User: The target is MupB from Pseudomonas, possibly a single domain of it: MAPQTRALLQSEANGVRCFSHHPGQHWELVTRAVTRALADSGRQPDDIGAVLLVSGLLDAQNNLEALWLAELGRTLQMQAVPFYAVGLAGCAGFHAGLKMAAALTASGEAEHVLLVTFDQAGDALQRVYGEGSDFVYVTGDAAAACVVSRQPAQMQYALRGKVQYSSNTEQIEHFSNDTDMRSIAALVKRTCQHAEIAPRAVHHFICNNYTLEATRLFCQLAGISFSKAVTAPLAQHAHCFSADNLINLGHLHAEGALQPGEHALLFSTGPFQLGACLITRLAC

The starting minibinder is: SDIEELRKVYKTAKAILEQLDGDVSTPEGKRILRKVARRIKNGDDDDGFDRLSDADDINEPDIDLDN

How does it sit on the target?

Reply: The binder's first helix lays A13, I16, L17 and L20 across a largely hydrophobic surface including target F135, M181, Y210 and L217. The following loop passes target D178 and D180. The second helix meets target M181, R216 and Q220, and an acidic tail runs along target residues 223 to 228. All structures and outcomes here are computed predictions, not measurements.

User: Up, down or flat: what does R51I do to predicted binding?

Reply: Up, and this variant becomes the incumbent, the design that further substitutions build on. In the binder's tail, R51 hydrogen-bonds to target Q220 and rests against G223. I51 instead contacts target M181 and A185. Binder L33 also reaches target M181, and binder D50 gains a salt bridge with target K189. A nonpolar side chain probably helps the tail settle onto this hydrophobic patch.

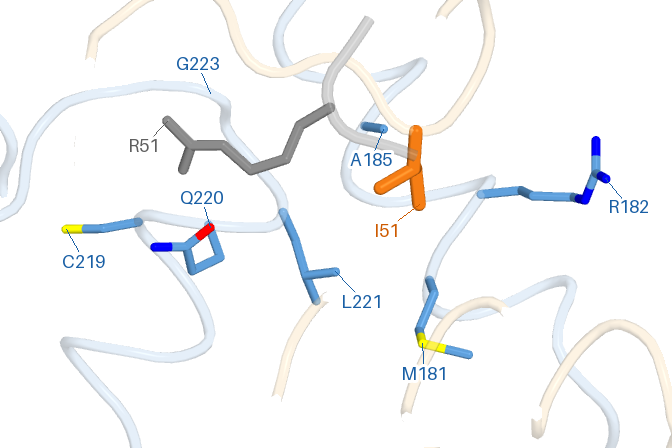
R51I is shown near target M181, A185 and Q220, with the old side chain gray, the new one orange and target residues blue. Only one of the repeated predictions is pictured each time, with dashes for its possible hydrogen bonds; the discussion ignores those that don't recur across predictions.

User: Do D21G, D23S and S25T together cost any predicted binding?

Reply: No, the model shows a gain, and all three join the incumbent. They lie in the loop between the binder's helices. D21G removes a negative charge beside target D180, and the glycine makes a backbone hydrogen bond with target P271. D23S gives up a backbone bond to target N177, while T25 gains a bond to the backbone of target S176. Less charge repulsion plausibly helps, but no single substitution can take the credit.

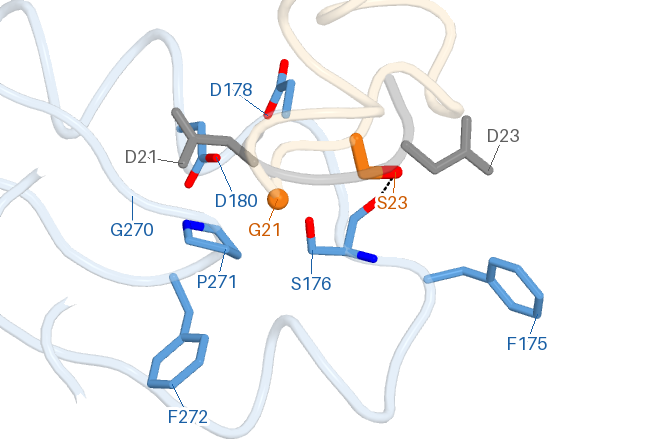
D21G and D23S are shown with target S176, D178, D180 and P271.

User: Would dropping the K11R, S23D, G29Q variant mean missing a better binder?

Reply: No, it is predicted to bind about the same, so the incumbent stays. Binder position 11 only grazes target D134 either way. D23 restores the backbone bond to target N177, while G29Q, in the second helix, loses one to target D178. These changes may cancel, or each may matter little.

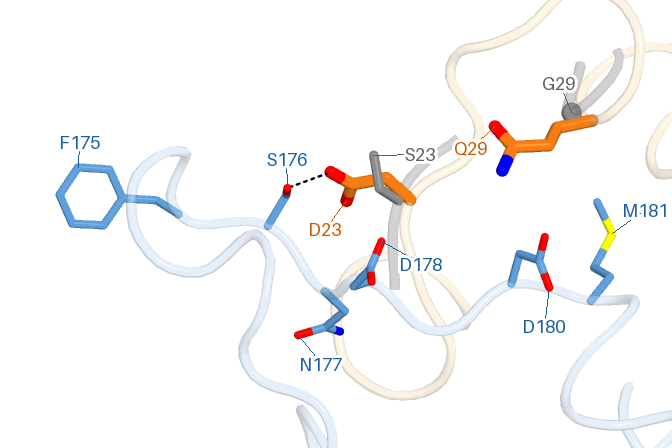
S23D and G29Q are shown with target N177, D178 and M181.

User: Is a variant with L17W, L33I and D47I expected to keep, gain or lose binding?

Reply: It is expected to lose a great deal. L17 contacts target M181 and L217, whereas W17 leaves L217 and adds target D180, I184 and L221. Binder A13 also loses target L217, and binder G21 its bond to target P271, suggesting that the bulky ring displaces its neighbors. I33 still touches target M181. In the tail, D47I forfeits a salt bridge with target K228 and a hydrogen bond to target S225. This round cannot apportion the damage.

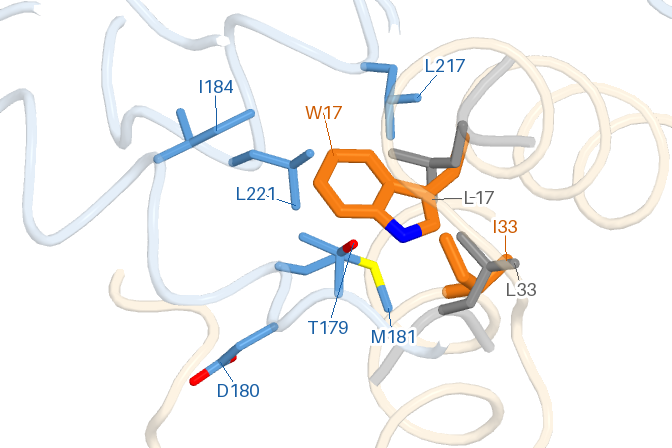
L17W and L33I are shown with target M181, I184, L217 and L221.

User: Suppose T25D, T26D and I40R were present. Would this be a poorer binder?

Reply: Yes, a far poorer one in the prediction. Neither loop aspartate holds a steady contact, and the bond to target S176 disappears. Extra negative charge may be unwelcome near target D178. In the second helix, R40 keeps the contacts with target R216 and Q220 and adds a salt bridge to E213, but binder R39 loses its hold on target Q220. The new salt bridge does not rescue the combination.

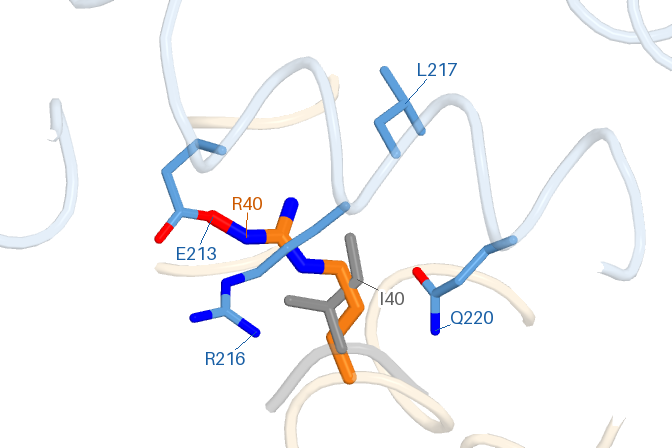
I40R is shown with target E213, R216 and Q220.

User: After R7M, T12I and G29Q, does predicted binding go down?

Reply: No, it stays level, and the incumbent is kept. In the first helix, position 7 has no lasting target contact, and I12 rests on target E213 as T12 does. G29Q again removes the bond to target D178 without an overall penalty, so that bond looks dispensable.

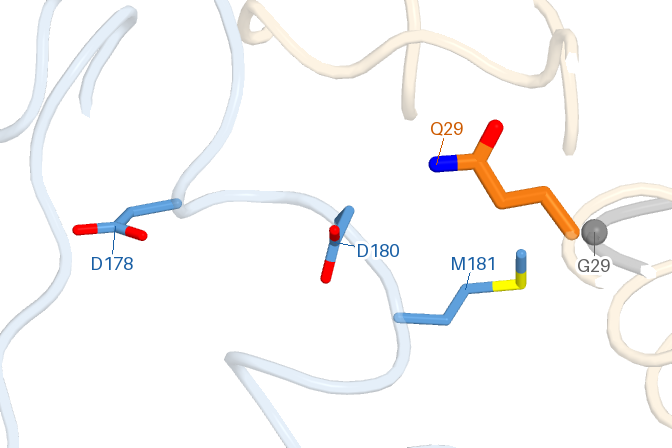
G29Q is shown with target D178, D180 and M181.

User: Up, down or flat: how does modelled binding respond to K11L, S23T and R39Q?

Reply: Down. L11, like K11, only brushes target D134, and T23 regains the backbone bond to target N177. In the second helix, Q39 still touches target Q220 but lacks arginine's hydrogen bond to it. That loss is a plausible cause, though this round does not isolate it.

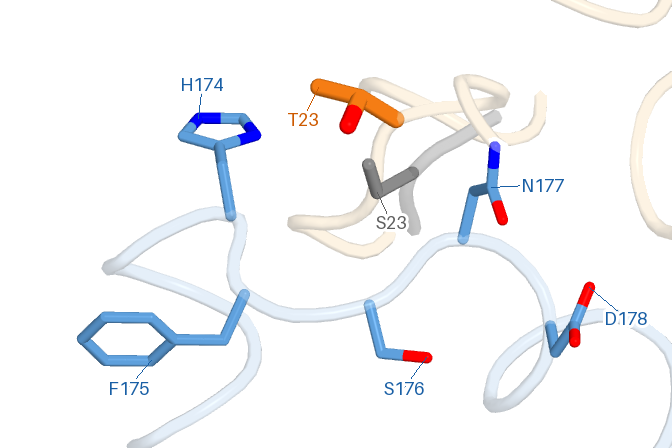
S23T is shown with target F175, S176 and N177.

User: Does G22I cost anything in binding?

Reply: No, predicted binding holds, and the incumbent keeps its glycine. Binder G22 hydrogen-bonds through its backbone to target D180, while I22 leans against that residue instead. The loop appears to have room for a side chain here without benefiting from this one.

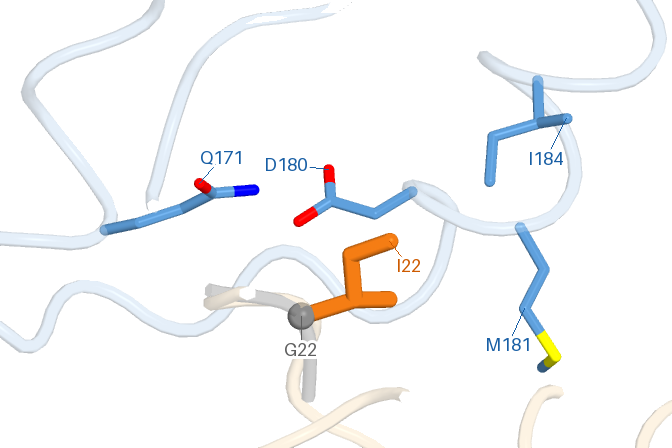
G22I is shown with target Q171, D180 and M181.

User: If I leave out D44H, am I missing a better binder?

Reply: No, its computed binding is about the same. Both residues at this tail position bond to target Q220 through the backbone, which probably explains why swapping the side chain matters little.

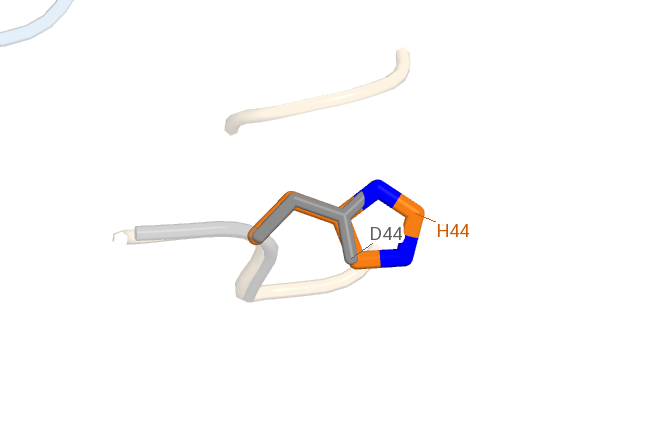
D44H is shown with no target residue close enough to be drawn.

User: Should I expect F49P to keep, gain or lose binding?

Reply: Expect it to lose binding. In the tail, F49 only skims target G223, and P49 makes no stable contact, so direct contacts explain little. Elsewhere, binder L52 replaces binder L33 against target M181. Proline restricts the backbone and may reposition the tail.

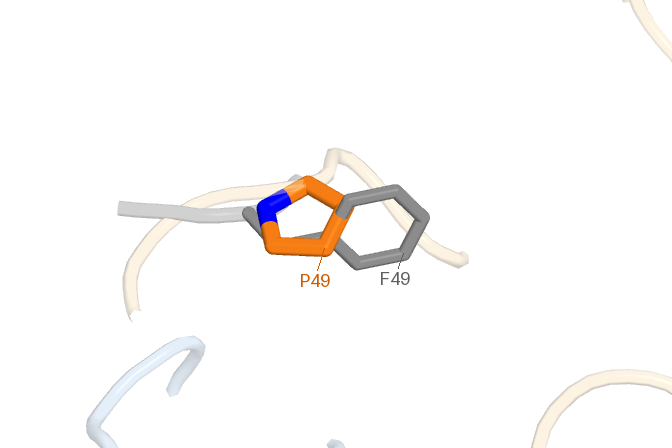
F49P is shown without target residues, as none lies near enough.

User: Suppose the design carried L20F. Would it bind more poorly?

Reply: No, it is predicted to be about as good as the incumbent. At the end of the first helix, both side chains contact target F135 and Y210, with the ring trading target F218 for T269. Either hydrophobic residue seems to fill the site adequately.

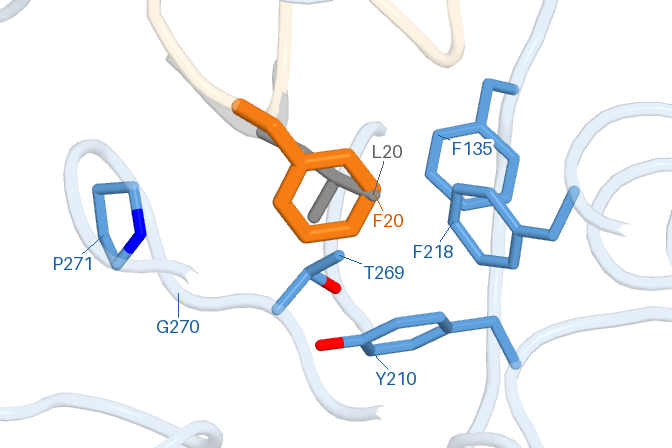
L20F is shown with target F135, Y210, F218 and T269.

User: With D45E, does binding fall?

Reply: No, it stays level in the model. The longer tail residue gives up side-chain hydrogen bonds to target S225 and F226 but forms a salt bridge with target R216. It retains a backbone bond to S225 and contact with F226, so the exchange appears roughly even.

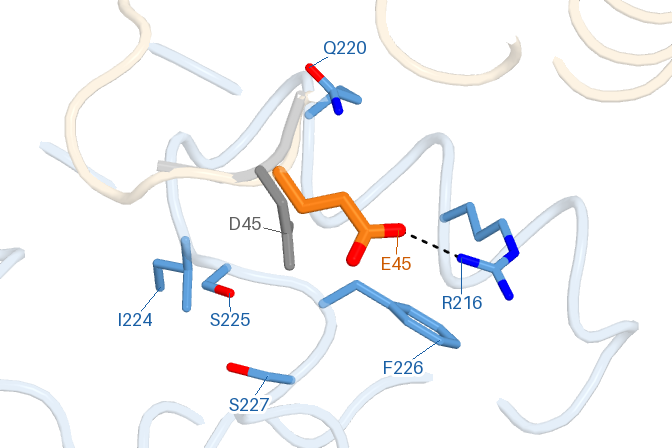
D45E is shown with target R216, S225 and F226.

User: Is predicted binding up, down or flat with Q19T?

Reply: Flat, so the incumbent is unchanged. Glutamine and threonine both lie against target F135 from the first helix, suggesting that this contact does not need the longer side chain.

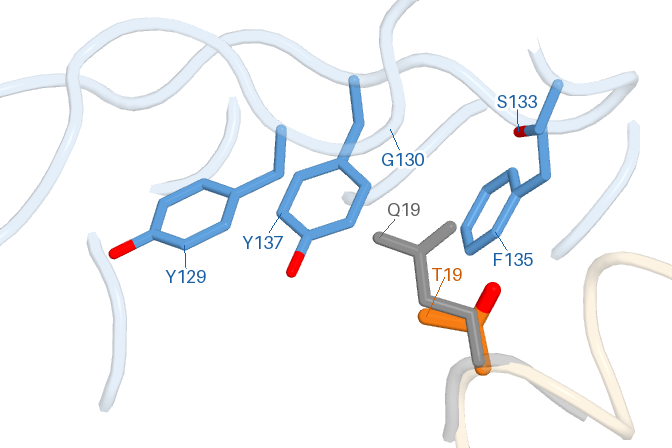
Q19T is shown with target S133, F135 and Y137.

User: Do I16E, Q19Y and I40H cost any binding?

Reply: Yes, the predicted loss is large. The variant has no reliable pose, so its contacts are unknown. In the incumbent, I16 nestles among target F135, E213, A214 and L217, Q19 touches target F135, and I40 meets target R216 and Q220. Placing glutamate in a mostly nonpolar site beside another glutamate is a likely problem, but the other two substitutions may contribute.

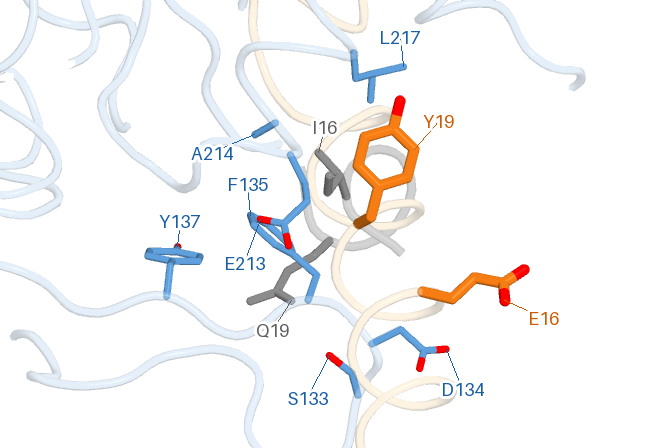
I16E and Q19Y are laid onto the earlier design's pose, with target F135, E213, A214 and L217.

User: Which design is best overall?

Reply: The incumbent from round two, carrying R51I, D21G, D23S and S25T, is predicted to bind far better than the start, with a confidently modelled interface. Its sequence is: SDIEELRKVYKTAKAILEQLGGSVTTPEGKRILRKVARRIKNGDDDDGFDILSDADDINEPDIDLDN

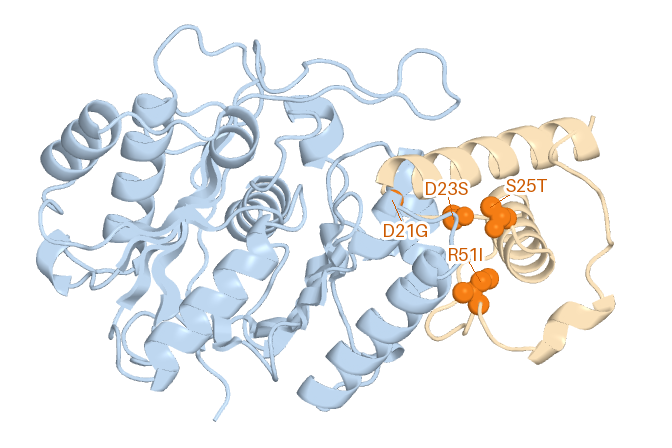
The final complex is shown with the target pale blue, the binder pale orange and side chains that differ from the start as orange spheres.

User: What does this target want from a binder?

Reply: The predictions favor a hydrophobic first-helix face, with binder I16, L17 and L20 covering target F135, M181, Y210 and L217. Phenylalanine also serves at position 20. In the connecting loop, they favor the small, uncharged set G21, S23 and T25 near target D178 and D180.

The best design also holds target Q220 with binder R39 and I40, and places acidic binder residues 45 and 47 by target S225 and K228. The clearest single preference is isoleucine over arginine at binder position 51. In the final model it lies on target L221, while binder L52 covers target R182 and A185.

The predictions disfavor proline at binder position 49. With less certainty, because these substitutions come in groups, they also argue against charge at 16 or 40, tryptophan at 17, acids at 25 and 26, and giving up R39 or D47.